# Improving a Small Binder Against a PKD-Domain Protein, Mutation by Mutation

## The target and the starting design

The target is a PKD domain-containing protein from an unclassified *Pseudoalteromonas*; the sequence below may be only one domain of it.

Target sequence: MYLKRIFLLLALSSSHHGFATEYSYMWQFGDGQSSTEKEPQYQYKQPGFYTVQLEVFANQNLSYSKTHEVDAVTPFVKMLNIASSNNIMLNKPTTLSAELQSVKPLALDYQWNMPDGSAKKGKKITYTFTQAGDQKVKLIGSFENREIISQEVTFNVKASDKDGDRVDDDGSGGSLFWQLPLLALLFLRRRFVFNLSCG

The binder is a single chain of 85 residues, built largely from β-strands.

Starting binder sequence: MTKRRYKGTFDADGHLILPIRLPNGDVVVVAFVLDLDDDDDDDDDDIEVEVEVEYDDDDDELEVTVRPPKGKRKLTKRLALPDAA

Predicted complex (target, then binder):
């Protein structure tokens, strides 16, 4: 009867279990809020330009850091219009107003570039045109010194004032002469592209 | 259910930060980490992707689908929105 004792072959498996790299994350959303999630979701409740910062740690040591700028202002904007409350007459004061349509209340800083090369600031301005015919006005709406939206309108400035000091047509059609339905739609370039990368 | 399409870019480290405009005007940032199996040395190459966002009014949820260039896996994430009030 053949009796062989089976020698147990010890397969030496050297394993390095327990030394896997552990990653951790720190997100700062630029408004004082943070997250430690790998793939966070975060909602901004106020309009603003925010810098998102990510720090990635490998075994509790900083491995790398990234920043990302988020535009949480432009998505609130629908349309910017230029309104006039007066007939536009040569050498007569004209009131111009910026009218913003936005999804939520949003206050912009306004700059007006006038046909004579002058600039004016504010939501409502007074300006006197000194040349008749087609006169271009550009309105720029900014937030925290960044342009959000602009509008350009051409006004037809009337030259017919027979005595210069006399208005012979009082209350003649206080109609607003901005050509927004046709020309402004062609010239409005909105940057409503959600920028998914600003690296 | 509203569906919108955007272009996005993963940075060289494979992170996508996606600002999404809600109908109420709030902005939600959604982050993705792309598993870049074979890209480890291109420091100037951002990866352009197509992003599709569906907003589910009934459940206040987003479905975000990221479609990278050919040869990369599609990423899908479905998220409950934080309190919008």
């Amino acid at each position: 009867m053949y009796l062989k004792r089976i020698f147990l072959l010890l397969a030496l498996s050297s394993s390095h279990h327990g030394f896997a790299t552990e990653y951790s994350y720190m997100w700062q959303f630029g408004d004082g809020q943070s997250s430690t999630e790998k793939e966070p979701q975060y909602q901004y409740k106020q309009p603003g330009f925010y810098t998102v910062q990510l720090e990635v740690f490998a075994n509790q040591n900083l491995s790398y850091s990234k920043t990302h700028e988020v535009d949480a202002v432009t998505p609130f904007v629908k349309m910017l219009n230029i309104a006039s409350s007066n007939n536009i007459m040569l050498n007569k004061p004209t009131t111009l107003s910026a009218e913003l349509q936005s999804v939520k209340p949003l206050a912009l800083d306004y700059q007006w570039n006038m046909p004579d090369g002058s600039a004016k600031k504010g939501k409502k301005i007074t300006y006197t045109f000194t040349q008749a015919g087609d006169q271009k006005v550009k309105l720029i709406g900014s937030f925290e010194n960044r342009e959000i939206i602009s509008q350009e309108v051409t006004f037809n400035v009337k030259a017919s004032d027979k005595d210069g000091d006399r208005v012979d047509d009082d209350g003649s059609g206080g109609s607003l002469f901005w050509q927004l339905p046709l020309l402004a739609l062609l010239f409005l370039r909105r940057r409503f592209v959600f920028n998914l990368s600003c690296g | 259910m509203t569906k919108r399409r955007y272009k996005g870019t993963f940075d060289a480290d494979g992170h996508l930060i996606l600002p999404i405009r809600l109908p109420n005007g709030d902005v939600v940032v959604v982050a993705f980490v792309l598993d870049l199996d074979d890209d480890d040395d291109d420091d100037d190459d951002d990866i352009e992707v197509e992003v599709e966002v569906e907003y589910d009014d009934d459940d206040d949820e987003l479905e975000v689908t990221v479609r990278p260039p050919k040869g990369k896996r599609k990423l899908t994430k479905r998220l409950a929105l934080p309190d919008a009030a």

Every structure here is a computed model, and each mutant was ranked by how favorable the model judged its interface; nothing was measured in a laboratory.

In the starting model, the binder's third strand ran alongside the target's Pro40–Tyr44 stretch. Val27 and Val29 of the binder shared backbone hydrogen bonds with the target's Tyr44 and Tyr42, and Ala31 did the same with Pro40. Asp26, at the start of that strand, formed a salt bridge with the target's Lys104 and a hydrogen bond to Gln43. The binder's second strand crossed a mixed surface: His15 met Leu54 and Tyr64, Ile17 sat against Trp27 and His68, and Arg21 reached Pro75. Nearby, binder Asp13 paired with the target's Lys66, and binder Lys77 with Glu39.

Each mutant below was compared with the current lead, the best design up to that point.

## 1. Histidine in place of Thr9, lysine in place of Gly25

These mutations fell on the binder's first and third strands. The mutant ranked lower, so the starting design remained the current lead. Thr9 had made only slight contact with the target's Leu196, and Gly25 with Phe76 and Val103. The model could not place the mutant reliably, so its new contacts cannot be read. One possible reason is that lysine brought a charge close to the nonpolar Phe76 and Val103.

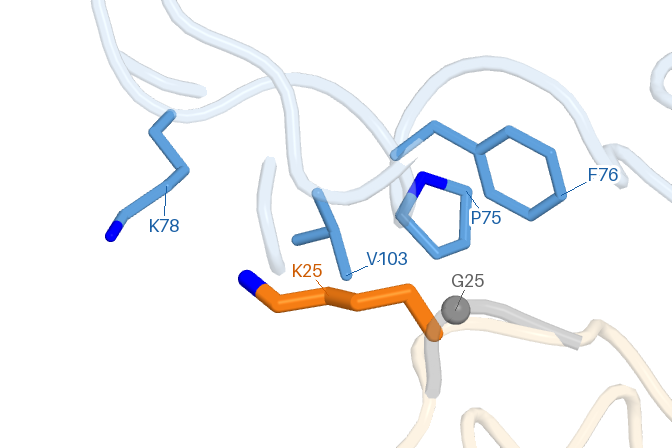
Lysine in place of Gly25, laid onto the earlier design's pose, with the old side chain in gray, the new one in orange and the target's Pro75, Phe76, Lys78 and Val103 in blue. Each close-up shows one of several predicted models, with close polar atoms joined by dashes; some don't hold up in repeat predictions, and the text doesn't count them.

## 2. Arginine in place of Leu16, glutamine in place of Arg21

Both positions lie on the second strand. This mutant also ranked lower, and the lead did not change. Leu16 had no steady contact with the target, whereas the side chain of Arg21 lay against Pro75 and hydrogen-bonded to its backbone. No trustworthy arrangement emerged for the mutant. Glutamine is shorter than arginine and uncharged, so it may have held this spot less well, though the arginine at position 16 could equally be to blame.

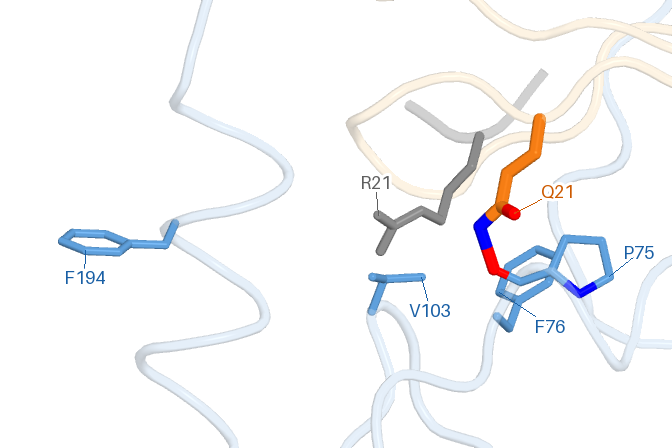
Glutamine in place of Arg21, with the target's Pro75, Phe76, Val103 and Phe194.

## 3. Alanine in place of Asn24

Asn24 sits in the loop leading into the third strand. Changed on its own, it gave a mutant that ranked lower, and the lead stayed put. The asparagine had only grazed the target's Val103 and Lys104, yet without it the model lost confidence in how the binder docked. Alanine has no polar group to offer near the charged Lys104, which may have mattered, but such light contacts explain little.

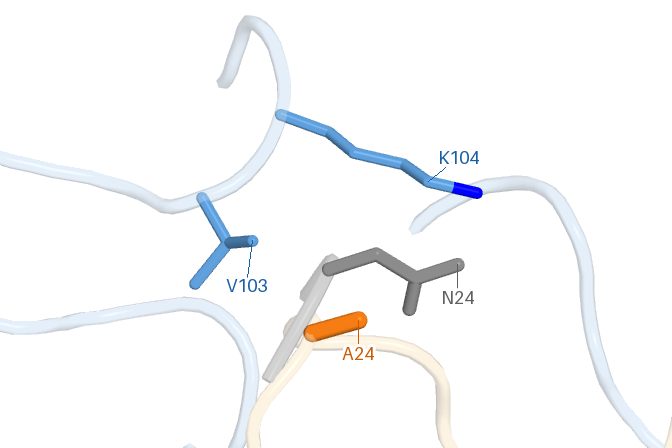
Alanine in place of Asn24, with the target's Val103 and Lys104.

## 4. Tyrosine in place of Leu22, valine in place of Asp83

Leu22 is at the end of the second strand and Asp83 is in the C-terminal loop. The pair ranked lower and was set aside. Leu22 had lightly met the target's Gln43; Asp83 had no lasting contact. The mutant's pose was too uncertain to interpret. Tyrosine's bulkier ring may have fitted poorly beside Gln43, but the two mutations were not separated.

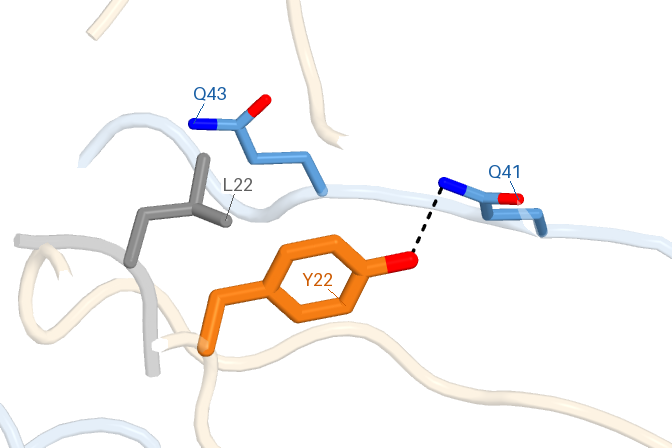
Tyrosine in place of Leu22, with the target's Gln41 and Gln43.

## 5. Serine in place of Thr9, phenylalanine in place of Asp26

The first mutation was a small trim near the target's Leu196; the second swapped a charged side chain for an aromatic one on the third strand. Together they ranked lower, leaving the lead as it was. Asp26 had held both a hydrogen bond to Gln43 and a salt bridge with Lys104. Phenylalanine can form neither, a likely reason for the decline, although the modelled pose was again unreliable and serine came along with it.

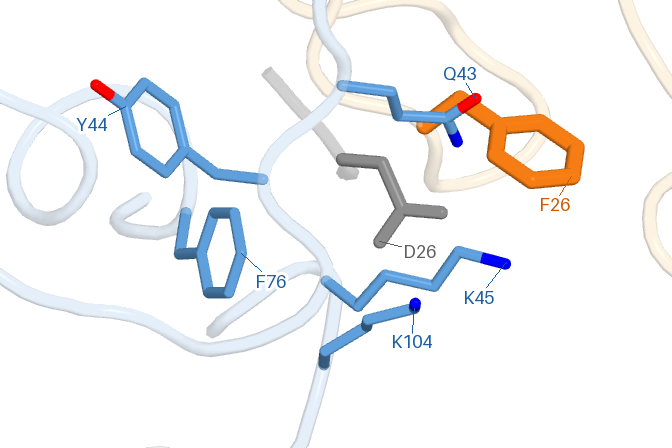
Phenylalanine in place of Asp26, laid onto the earlier design's pose, with the target's Gln43, Tyr44, Lys45, Phe76 and Lys104.

## 6. Isoleucine in place of Gly8, leucine in place of His15

Gly8 is on the first strand, close to the target's Leu196, and His15 is on the second. The mutant ranked lower, and the lead was kept. His15 had lain against Leu54 and Tyr64 while hydrogen-bonding to Tyr64. With no dependable pose for the mutant, the contacts cannot show whether leucine, isoleucine or the combination caused the drop.

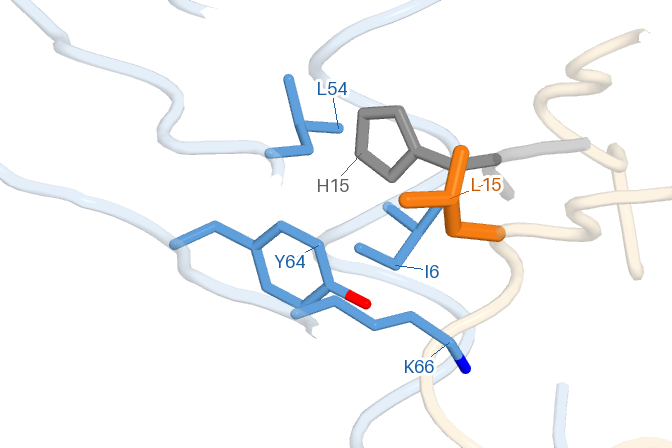
Leucine in place of His15, with the target's Ile6, Leu54, Tyr64 and Lys66.

## 7. Methionine in place of Val33

This single mutation was near the end of the third strand. It ranked higher and became the current lead. Val33 had touched the target's Lys38 and Glu39; Met33 kept to Lys38 and reached Tyr25 as well. The hydrogen bond from the binder's backbone to Glu39 survived. Methionine is longer than valine and still nonpolar, which probably let it reach the aromatic Tyr25.

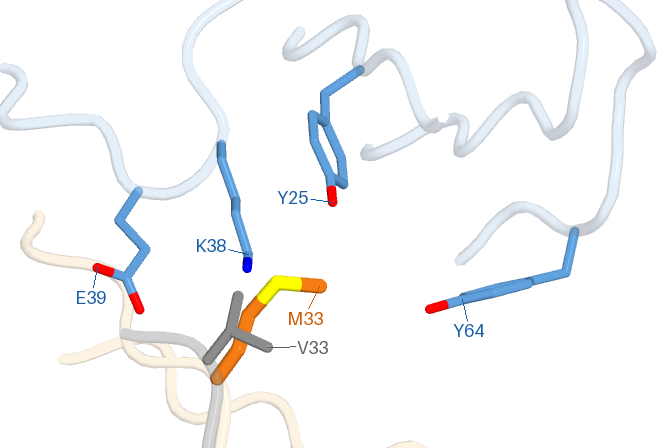
Methionine in place of Val33, with the target's Tyr25, Lys38, Glu39 and Tyr64.

## 8. Valine in place of His15, phenylalanine in place of Tyr55

Position 15 was revisited, together with a fourth-strand residue that had no steady target contact. The mutant ranked higher and was carried forward. Val15 still lay against the target's Leu54, Tyr64 and Lys66, but the histidine's hydrogen bond to Tyr64 was gone. The binder shifted, and its Asp11 now hydrogen-bonded to Tyr64, while Asp13 gave up its salt bridge with Lys66. A small nonpolar side chain appears to suit this patch, though Phe55 may have contributed too.

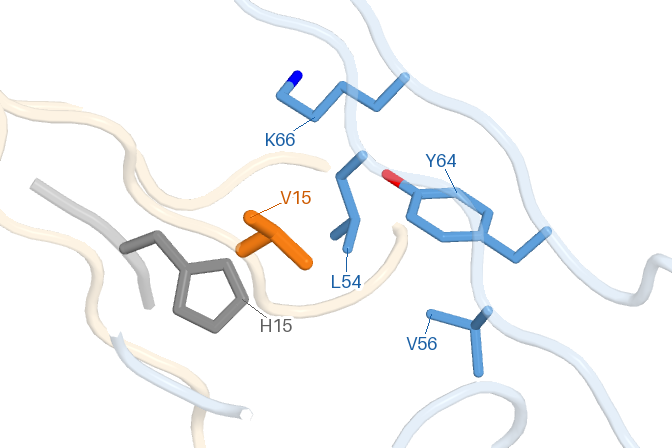
Valine in place of His15, with the target's Leu54, Val56, Tyr64 and Lys66.

## 9. Isoleucine in place of Val28, lysine in place of Asp37

One mutation was on the third strand, the other in a loop away from the target. The mutant ranked lower, and the lead stood. Ile28 met the target's Gln43 just as Val28 had, and position 37 made no steady contact before or after. The losses came elsewhere as the pose shifted: binder Tyr6 left Phe194, Asp11 lost its hydrogen bond to Tyr64, and Asp26 moved off Lys45. Isoleucine's extra bulk may have nudged the strand, but this remains a guess.

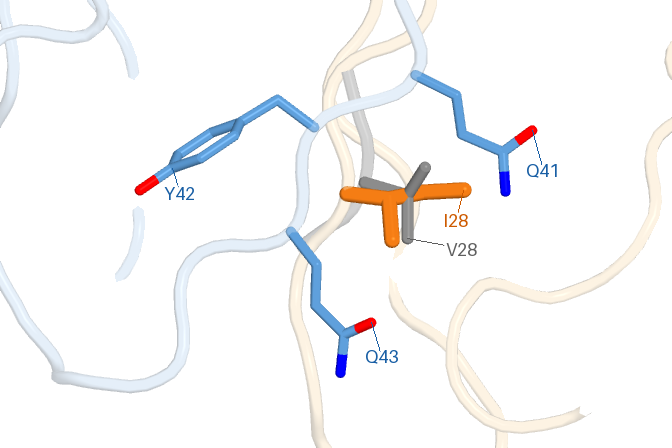
Isoleucine in place of Val28, with the target's Gln41, Tyr42 and Gln43.

## 10. Asparagine in place of Asp26, glutamine in place of Ala85

Here Asp26 changed to a close, uncharged relative, and the binder's last residue gained a polar side chain. The mutant ranked higher and became the current lead. Asn26 gave up the salt bridge with the target's Lys104 but hydrogen-bonded to both Lys104 and Gln43. Gln85 came only lightly near Lys104, and binder Tyr6 lost its contact with Phe194. Asparagine's polarity probably serves this spot well without a full charge, though Gln85 could share the credit.

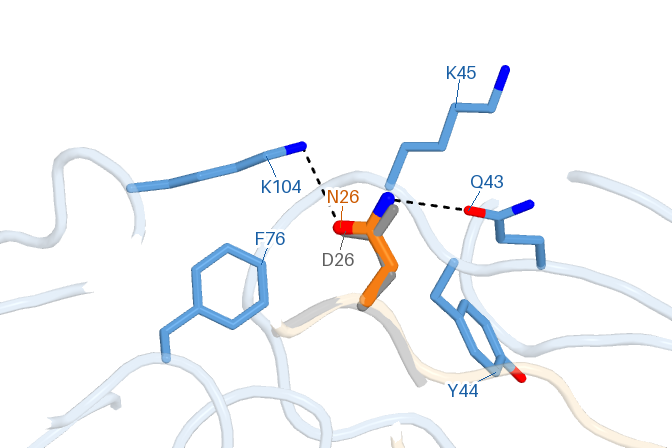
Asparagine in place of Asp26, with the target's Gln43, Tyr44, Lys45, Phe76 and Lys104.

## 11. Glutamate in place of Ile17, phenylalanine in place of Arg21

Both mutations changed the character of second-strand residues that faced the target. The mutant ranked far lower, and the lead was retained. Ile17 had rested on Trp27, Lys66 and His68, while Arg21 had hydrogen-bonded to the backbone of Pro75. Neither set of contacts could be traced in a reliable pose afterwards. Glutamate's charge probably sits badly against the broad ring of Trp27, but the loss of arginine may have done as much harm.

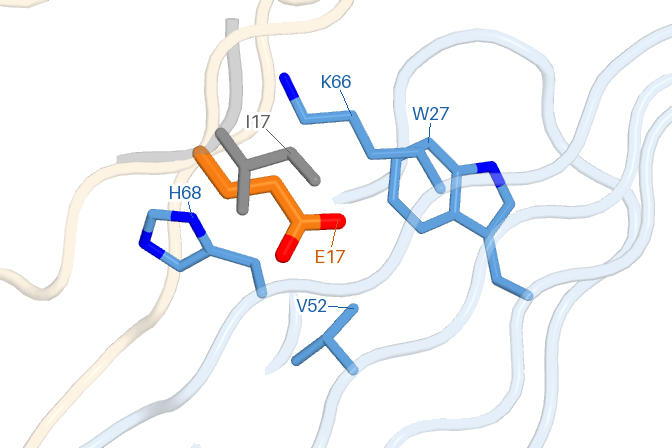
Glutamate in place of Ile17, laid onto the earlier design's pose, with the target's Trp27, Val52, Lys66 and His68.

## 12. Proline in place of Ala31, phenylalanine in place of Leu79

These positions are on the third and sixth strands. The mutant ranked higher and was carried forward. Pro31 stayed against the target's Trp27, Glu39 and Pro40 but lost the backbone hydrogen bond with Pro40. Phe79 remained on Gln41, as Leu79 had been, and binder Lys77 lost a hydrogen bond to the backbone of Glu39. On paper the contacts shrank, so they do not explain the gain; more nonpolar surface at both positions may have helped.

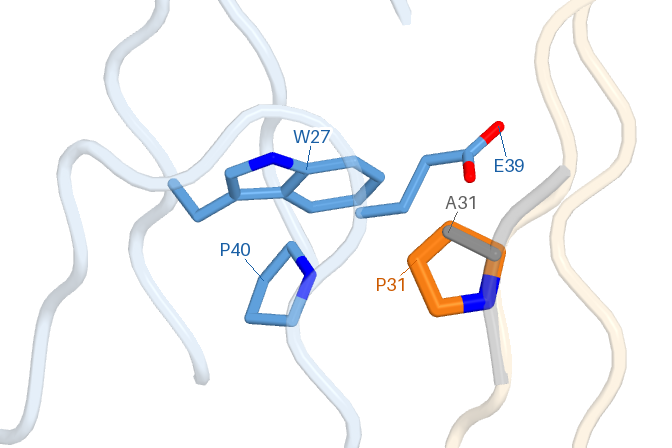
Proline in place of Ala31, with the target's Trp27, Glu39 and Pro40.

## 13. Asparagine in place of Phe79

Position 79 was now tested alone. The mutant ranked lower, so Phe79 stayed. Asn79 had no steady contact with the target, whereas Phe79 had covered Gln41. Binder Val30 moved onto Gln41, but Pro19 lost His68 and Val70, and Met33 lost its side-chain contact with Glu39. Asparagine is smaller and more polar, and probably could not replace the surface that phenylalanine offered.

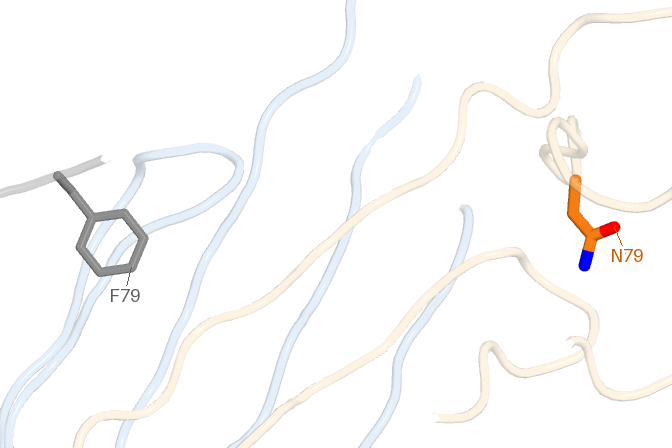
Asparagine in place of Phe79, with the old binder laid onto the new pose and no target residue close enough to be drawn.

## 14. Isoleucine in place of Pro68, proline in place of Asp83

Pro68 is on the fifth strand, away from the target, and Asp83 is in the C-terminal loop. The mutant ranked higher and became the current lead. Ile68 touched nothing on the target, and Pro83 approached Gln43 only as lightly as Asp83 had. The visible gains were at neighbors: after a shift in pose, binder Pro82 met Gln41 and Tyr42, and Val30 met Gln41. The contacts do not show which mutation was responsible.

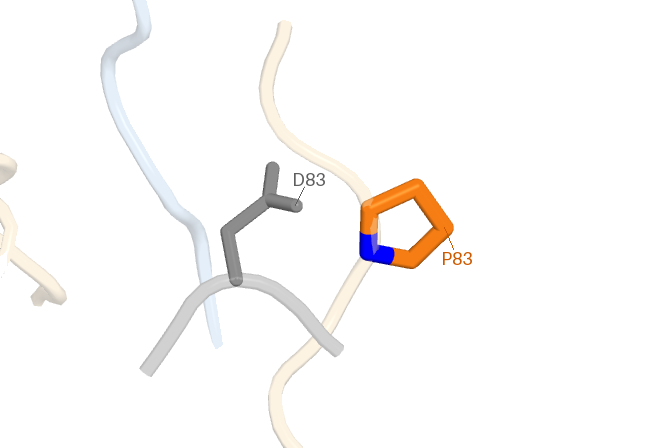
Proline in place of Asp83, with the old binder laid onto the new pose and no target residue close enough to be drawn.

## 15. Tyrosine in place of Pro19, isoleucine in place of Met33

These mutations touched the second and third strands. The pair ranked lower, and the lead was unchanged. Tyr19 kept Pro19's contacts with the target's His68 and Val70. Ile33 held on to Tyr25, Lys38 and the backbone hydrogen bond to Glu39, but lost Trp27, Leu54 and side-chain contact with Glu39. Isoleucine's shorter reach is a plausible cause, though Tyr19 may also have disturbed the fit.

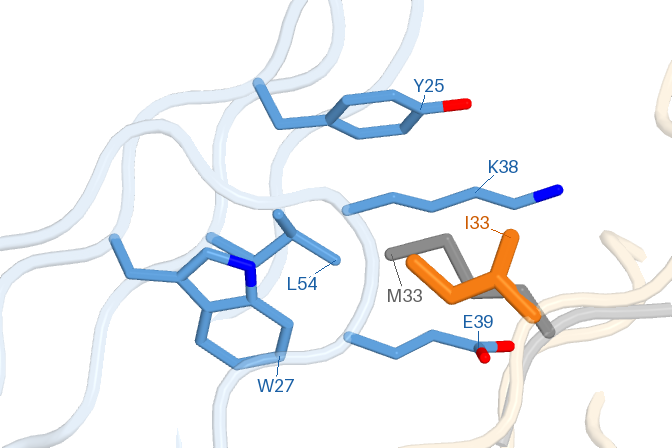
Isoleucine in place of Met33, with the target's Tyr25, Trp27, Lys38, Glu39 and Leu54.

## 16. Asparagine in place of Asp13, alanine in place of Leu18

Asp13 is in a loop beside the target's Tyr64; Leu18 is on the second strand without steady target contact. The mutant ranked level with the lead, which was therefore kept. Asn13 still lay against Tyr64. Binder Asp11 gained contact with Lys66, while Pro19 lost His68, an exchange consistent with so little change. Asp13 no longer had a salt bridge to lose, so its charge may have counted for little.

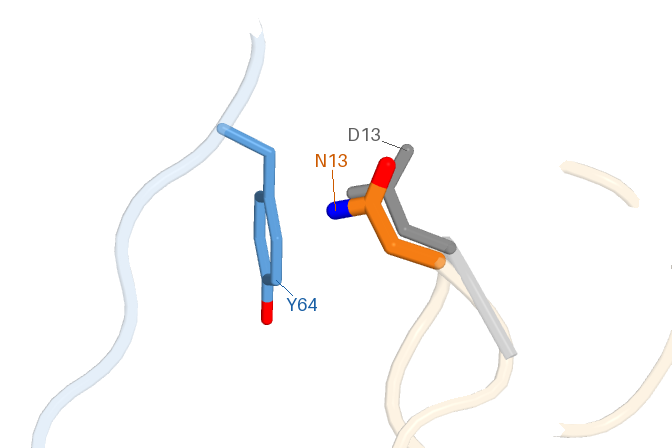
Asparagine in place of Asp13, with the target's Tyr64.

## 17. Lysine in place of Leu22, methionine in place of Val29

Leu22 touched the target's Gln43, and Val29 sat mid-strand, sharing backbone hydrogen bonds with Tyr42 and resting on Tyr44. The mutant ranked far lower, and the lead held. No reliable pose remained from which to read the new contacts. Methionine's larger side chain may have crowded the strand pairing, but lysine's charge at position 22 is an equally open explanation.

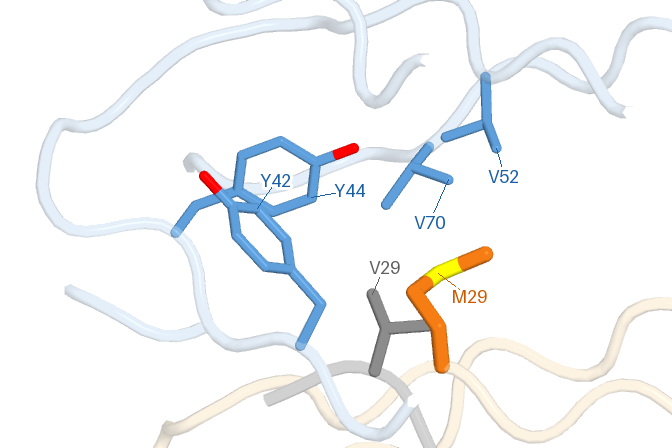
Methionine in place of Val29, with the target's Tyr42, Tyr44, Val52 and Val70.

## The final design

The best design overall was the mutant from section 14, which combined all the mutations carried forward. It ranked far higher than the starting design, with a confidently modelled interface.

Final binder sequence: MTKRRYKGTFDADGVLILPIRLPNGNVVVVPFMLDLDDDDDDDDDDIEVEVEVEFDDDDDELEVTVRIPKGKRKLTKRFALPPAQ

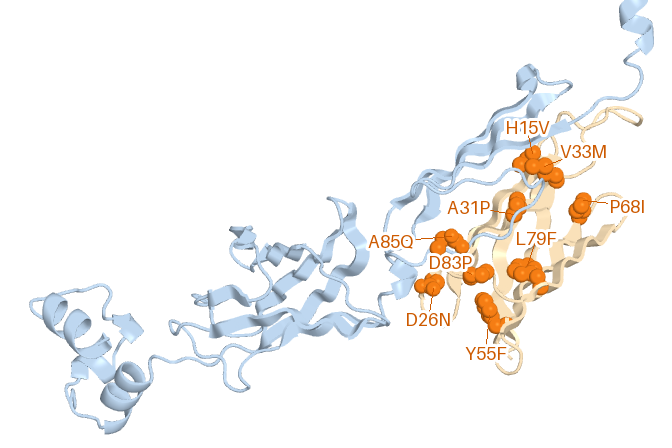
The whole final complex, with the target in pale blue, the binder in pale orange and the side chains that differ from the start as orange spheres.

## What this target wants from a binder

The predictions favor a binder strand running beside the target's Pro40–Tyr44 stretch. Val27 and Val29 anchor it through backbone hydrogen bonds with Tyr44 and Tyr42. Compact valines look suitable at 28 and 29, since larger replacements ranked lower, though always with a second mutation.

Position 33 favors a long, nonpolar side chain. Methionine alone outranked valine, and in the final model it reaches Tyr25, Trp27 and Leu54; isoleucine did worse, but in a pair. At 79, phenylalanine clearly outranked asparagine, while its edge over leucine was seen only alongside Pro31.

On the second strand, nonpolar residues at 15 and 17 suit the surface around Trp27, Tyr64 and His68. Valine was favored at 15, yet leucine fared poorly in another pair, so being nonpolar is not a guarantee. A charge at 17 looks risky. Arginine is the safer choice at 21 and leucine at 22, as every replacement tried there ranked lower in company.

Near Gln43 and Lys104, position 26 favors a polar side chain that can hydrogen-bond, with asparagine the best seen and phenylalanine a poor prospect. Asn24 is worth keeping, since alanine alone ranked lower. Asp11 complements Lys66 and Tyr64 in the final model, though it was never tested directly. Finally, the C-terminal loop can add contacts with Gln41, Tyr42 and Gln43, and proline at 83 is a reasonable but unisolated choice.